The binder covered a patch of strands, loops and one short helix on an allene oxide cyclase barrel-like domain-containing protein from Streptomycetaceae. All structures and changes in binding described here were computed, and none was measured in the lab.

Target sequence: MSGDANTEISFNGLKEISHIEMHLPESGKEGPGTTVTFYCELLDADGRQIGKTVEGFGQVYLDPADKRVKELVTATDELADGSIFWTGVIDIESIIKGEPQIARAFGTSGRYRGKVGTRSLTIVGREDATTTVFTTEISLTD

Starting binder, a 78-residue minibinder: KLTSEEALVAIYFIWRKLMAAKTEEEAEKIKEKLKEVISSVSNVDYDFDKLEAMNLEEFKDFFKSDEFEKLLEEIRKQ

The binder's helix 1 lay across target residues such as P32, L62, M22 and R126, while its helix 5 met target K67, E93 and K97. Each mutant was built on the reference, meaning the best design up to that point, and compared with it.

## Mutant 1: E6N

With E6N, predicted binding improved over the starting design. On helix 1, the glutamate had only grazed target P32, and the asparagine grazed target E30, G31 and P32. Such faint contacts explain little, although removing a negative charge near target E30 may have helped. E6N was carried forward in the new reference.

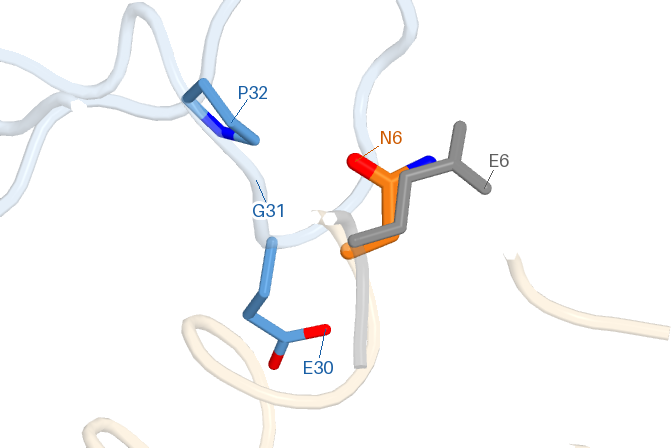
E6N beside target E30, G31 and P32, with the old side chain gray, the new one orange and target residues blue. Here and below, any dashes link polar atoms that lie close in one sampled model; the text follows the consensus of the predictions, so the two can differ.

## Mutant 2: R16Q and F63W

R16Q with F63W likely made a far looser binder than the reference. Arginine 16, on helix 1, had packed against target M22 and R126 despite sharing the latter's charge. Glutamine removed that repulsion but also the packing, leaving only the backbone hydrogen bond to target R126. Position 63, on helix 4, hardly reached the target with either ring. Lost packing is a plausible cause, but the mutations were not separated.

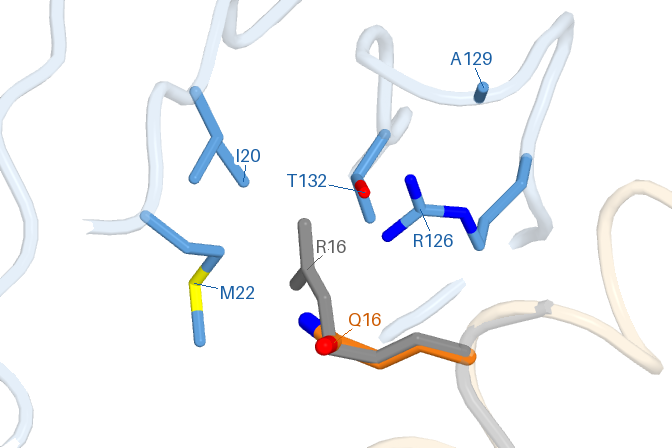
R16Q with target I20, M22, R126, A129 and T132.

## Mutant 3: R16F and E69T

After R16F and E69T, the binder was predicted to hold the target far more tightly than the reference did. Phenylalanine kept the arginine's contacts and added target I20, placing an uncharged ring against hydrophobic side chains. On helix 5, threonine 69 replaced a salt bridge to target K97 with a hydrogen bond, and binder K64 gained a backbone hydrogen bond to the same lysine. The credit belonged to the pair, which joined E6N in the new reference.

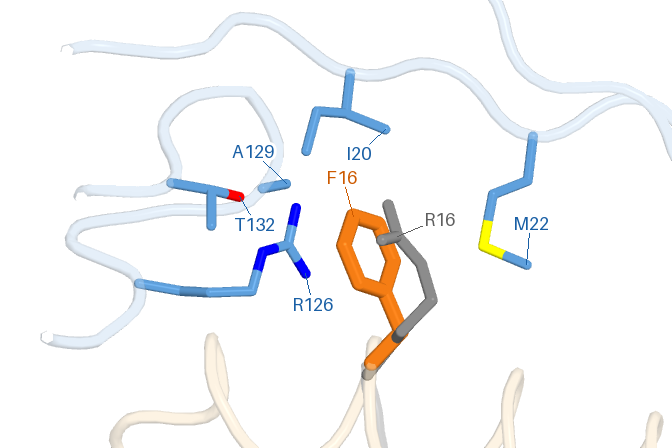
R16F with target I20, M22, R126, A129 and T132.

## Mutant 4: R76L

For R76L, computed binding deteriorated. This helix 5 arginine, though close to the like-charged target R68, had formed a salt bridge with target E93 and a hydrogen bond to the backbone of target K67. Leucine kept only the packing against K67. A bulky hydrophobic group may have been a poor match for these charged surroundings.

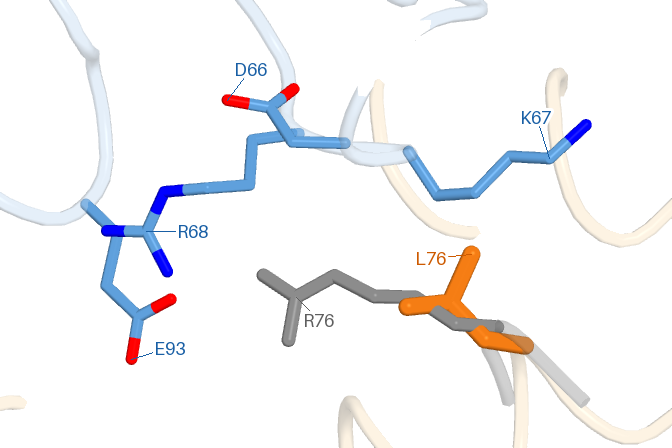
R76L with target D66, K67, R68 and E93.

## Mutant 5: W15I

W15I likely made a much looser binder. The tryptophan on helix 1 had spread over target I95, I96 and I123, whereas isoleucine reached only I96. Binder Y12 also lost its contacts with target M22 and E71. Hydrophobic character alone was apparently insufficient, and the breadth of the indole ring probably mattered.

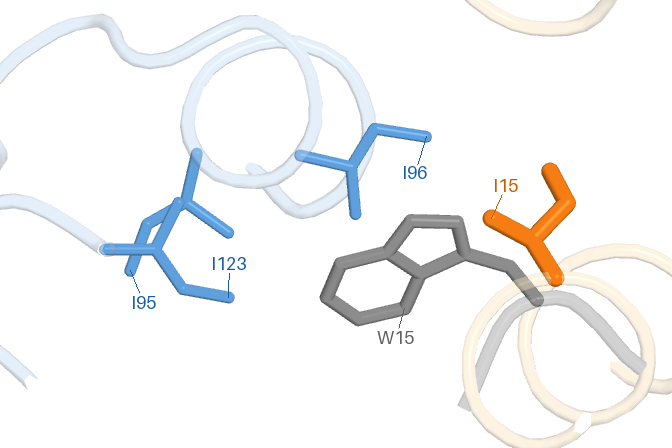
W15I with target I95, I96 and I123.

## Mutant 6: Y12R

After Y12R, the modelled hold on the target was looser than the reference's. The helix 1 tyrosine had packed on target M22 and I92 and hydrogen-bonded to target E71. Arginine formed a salt bridge with E71 and lay against target V60, V69 and I92. The cost of bringing a charge among hydrophobic residues may have outweighed the new ion pair.

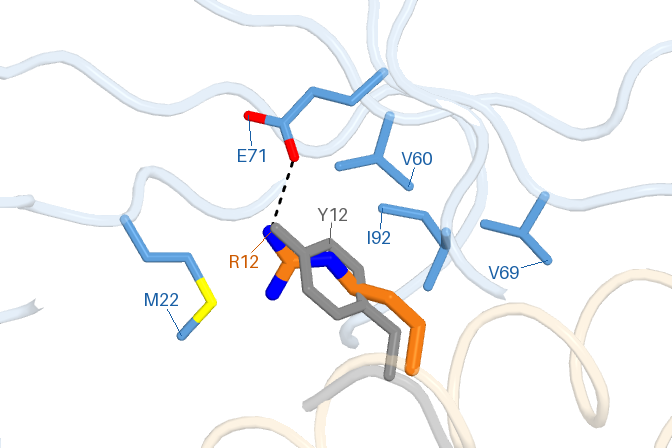
Y12R with target M22, V60, V69, E71 and I92.

## Mutant 7: R76S

With R76S, predicted binding stayed about the same, and the reference was kept. Serine gave up the arginine's salt bridge and hydrogen bond and scarcely met target K67, while binder T69 gained a hydrogen bond to target E93. The arginine's bonds thus looked dispensable, suggesting that the earlier penalty came from leucine itself.

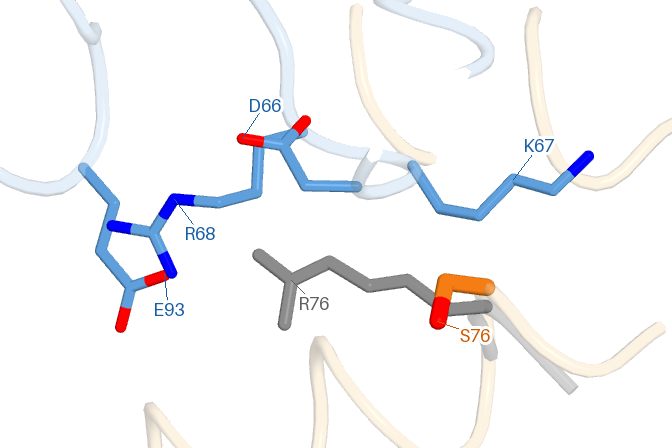
R76S with target D66, K67, R68 and E93.

## Mutant 8: F16W

F16W likely loosened the binder's grip. Tryptophan retained the phenylalanine's contacts with target I20, M22 and R126 and extended to target T132. Elsewhere, binder V9 lost target E30, and binder Y12 lost its hydrogen bond to target E71. The larger ring may have shifted helix 1, so that extra reach brought a poorer overall fit.

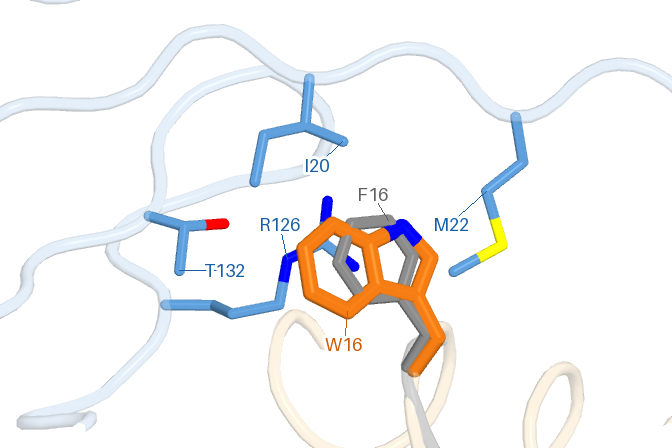
F16W with target I20, M22, R126 and T132.

## Mutant 9: E5K and F16I

After E5K and F16I, the binder was expected to hold on far more loosely. Lysine 5, early in helix 1, packed on target P32 and L62 just as glutamate had. Isoleucine 16 kept target M22 and R126 but fell short of target I20, and binder V9 lost target E30 and V60. The contacts pointed toward the missing ring, although the charge reversal could have contributed.

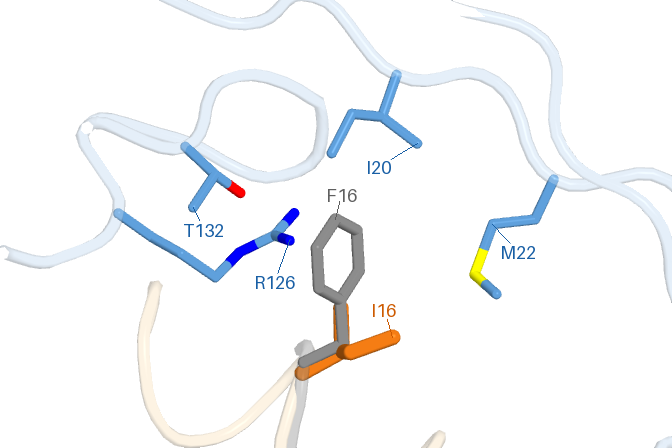
F16I with target I20, M22, R126 and T132.

## Mutant 10: F13Y and K64R

For F13Y with K64R, computed binding was essentially unchanged, and neither mutation was retained. On helix 1, tyrosine preserved the phenylalanine's packing on target M22, L24, E30 and T34 and added a hydrogen bond to T34. On helix 4, arginine exchanged the backbone hydrogen bond with target K97 for packing there and a bond to the backbone of target I96. These conservative changes were either both neutral or offset each other.

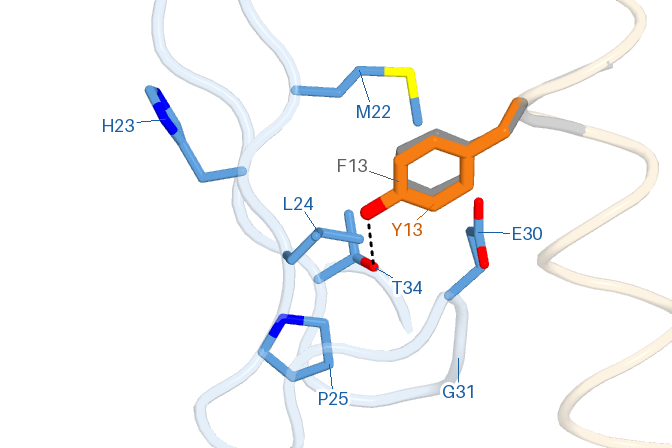
F13Y with target M22, H23, L24, P25, E30, G31 and T34.

## Mutant 11: A20T

A20T likely made a looser binder than the reference. Near the end of helix 1, alanine had fitted against target R126 and D128, and threonine kept both while adding target A129. No lost contact accounted for the result. Threonine may have crowded this loop, and its branched side chain generally suits helices less well than alanine's.

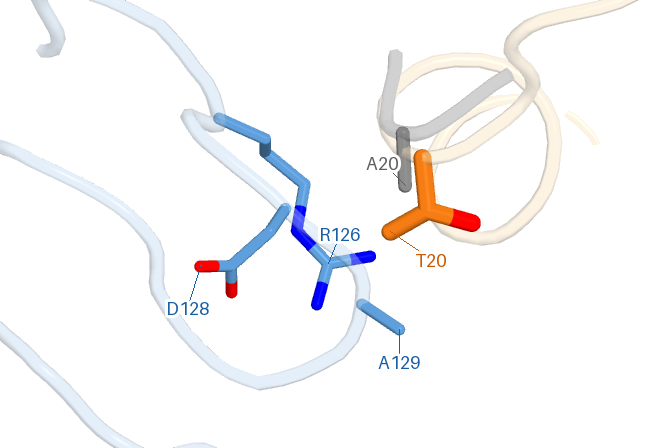
A20T with target R126, D128 and A129.

## Mutant 12: F13L and K22Y

After F13L and K22Y, the predicted hold on the target weakened. Leucine 13 kept target M22 and E30 but lost the ring's contacts with target L24 and T34. In the binder loop after helix 1, lysine 22 had hydrogen-bonded to the backbone of target E127, whereas tyrosine found no stable partner. Either loss could have been responsible.

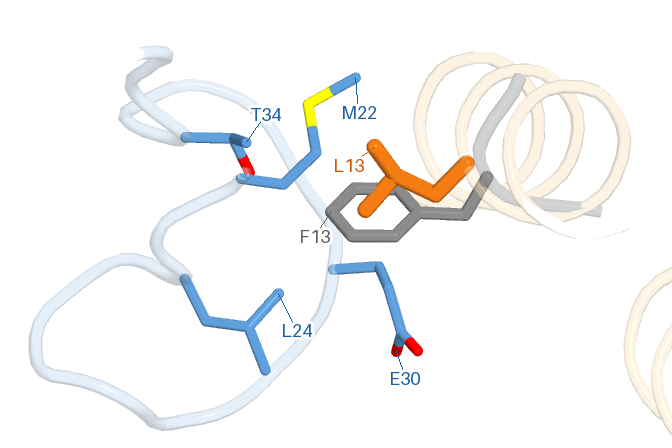
F13L with target M22, L24, E30 and T34.

## Mutant 13: Y12I

With Y12I, modelled binding remained about level with the reference, which stayed in place. Isoleucine gave up target M22 and the hydrogen bond to target E71, packing on target V69 and I92. Read alongside Y12R, this suggested that an uncharged, largely hydrophobic side chain mattered more here than a bond to E71.

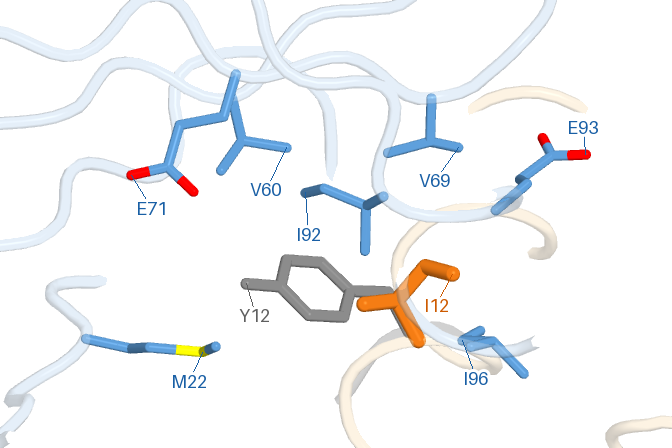
Y12I with target M22, V60, V69, E71, I92, E93 and I96.

## Mutant 14: E5R

E5R likely left the binder neither tighter nor looser, and it was not carried forward. Arginine packed on target P32 and L62 as glutamate had, presumably through the nonpolar stem that both possess. This indifference to charge made F16I the stronger suspect in mutant 9, although lysine was never tested alone.

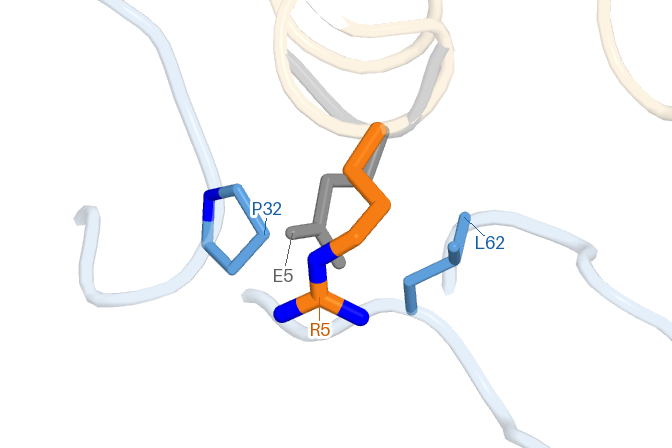
E5R with target P32 and L62.

## Mutant 15: F13M and F16Y

After F13M and F16Y, the binder was predicted to hold on much more loosely. Both new side chains kept their predecessors' partners, and tyrosine 16 added a hydrogen bond to target T132. As with F16W, however, binder V9 lost target E30 and binder Y12 lost its bond to target E71. A longer side chain at 16 may again have disturbed the helix, or flexible methionine may have replaced the ring at 13 poorly.

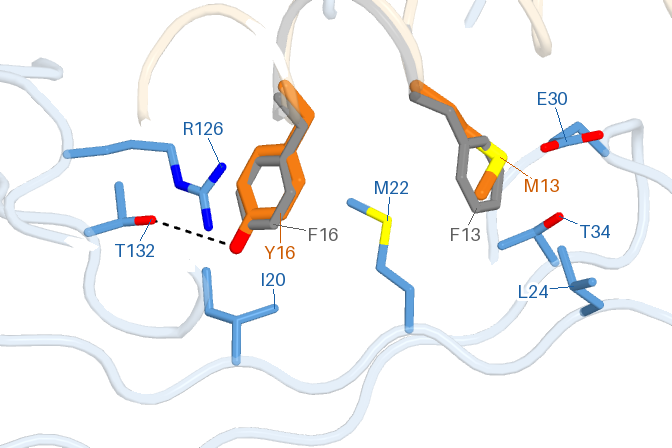
F16Y and F13M with target I20, M22, L24, E30, T34, R126 and T132.

## Mutant 16: L8V and A20M

For L8V with A20M, computed binding deteriorated sharply. Leucine 8, on helix 1, had rested on target L62, but the shorter valine only brushed target K67 and V69. Methionine 20 added target A129 to the alanine's contacts, while binder E5 and V9 lost packing at the other end of the helix. Both lost hydrophobic contact at 8 and crowding at 20 were plausible causes.

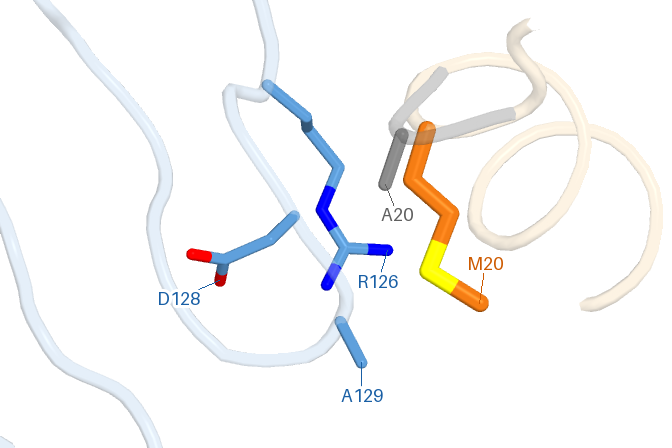
A20M with target R126, D128 and A129.

## Mutant 17: A20V and K22Y

A20V with K22Y likely made a far looser binder. Valine 20 added target A129, as threonine and methionine had. This time tyrosine 22 kept the hydrogen bond to the backbone of target E127 and also bonded to and packed on target D128. These added contacts did not explain the decline. It fitted a preference for a small residue at 20, though K22Y may have shared the blame.

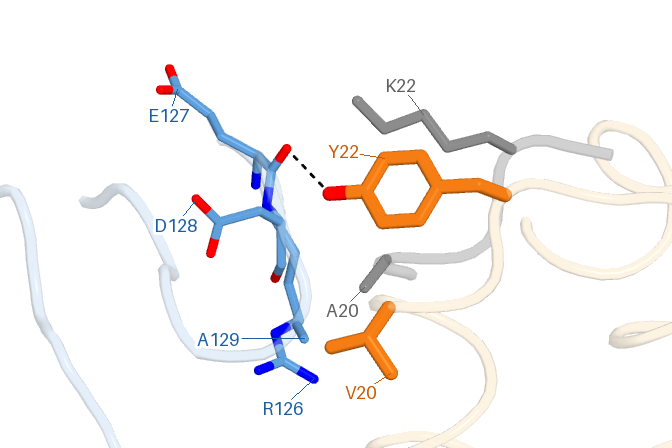
A20V and K22Y with target R126, E127, D128 and A129.

## Mutant 18: A10P

After A10P, the expected hold on the target was looser than the reference's. Both alanine and proline merely skimmed target E30, but binder E5 lost target P32, and binder V9 lost target E30 and V60. Proline lacks the amide hydrogen needed for helical hydrogen bonding, so it probably distorted helix 1 and displaced its neighbors.

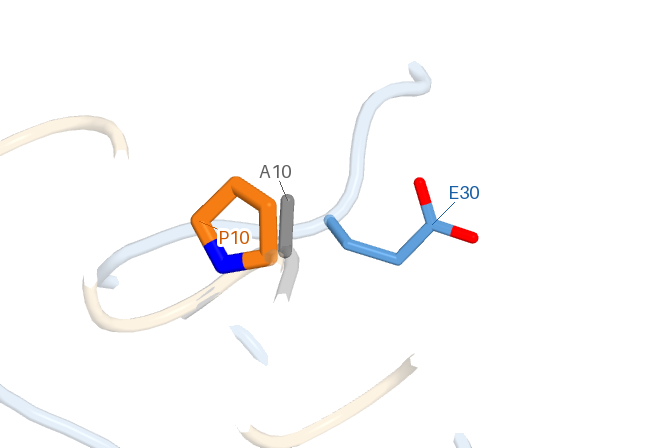
A10P beside target E30.

## What the predictions favored

The best design was mutant 3, carrying E6N, R16F and E69T. It was predicted to bind far better than the starting binder, with a confidently modelled interface.

Final sequence: KLTSENALVAIYFIWFKLMAAKTEEEAEKIKEKLKEVISSVSNVDYDFDKLEAMNLEEFKDFFKSDEFTKLLEEIRKQ

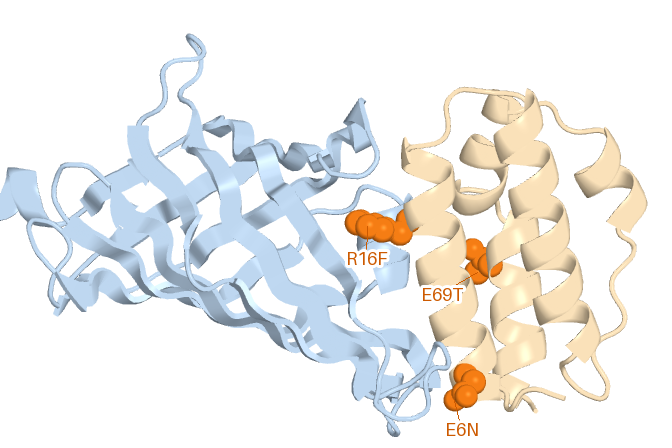
The whole final complex, with the target pale blue, the binder pale orange and the side chains that differ from the start as orange spheres.

The predictions favored an unbroken helix 1 presenting a largely hydrophobic face. Binder position 15 preferred a broad tryptophan over target I95, I96 and I123. Position 16 did best with phenylalanine against target I20, M22 and R126, and position 20 with a small alanine beside target R126 and D128. Position 12 accepted tyrosine or isoleucine near target I92. On the weaker evidence of paired mutations, position 13 favored an aromatic ring and position 8 leucine.

The polar margins looked more forgiving. Asparagine was preferred to glutamate at binder position 6, either charge served at 5, and arginine or serine served at 76. Threonine 69, bonded to target K97, was favored only as part of a pair. The models argued against proline at 10, arginine at 12, a smaller side chain at 15, anything larger than phenylalanine at 16 or alanine at 20, and leucine at 76. Added contacts often brought no predicted gain, and this surface appeared to want side chains of the right size and shape above all.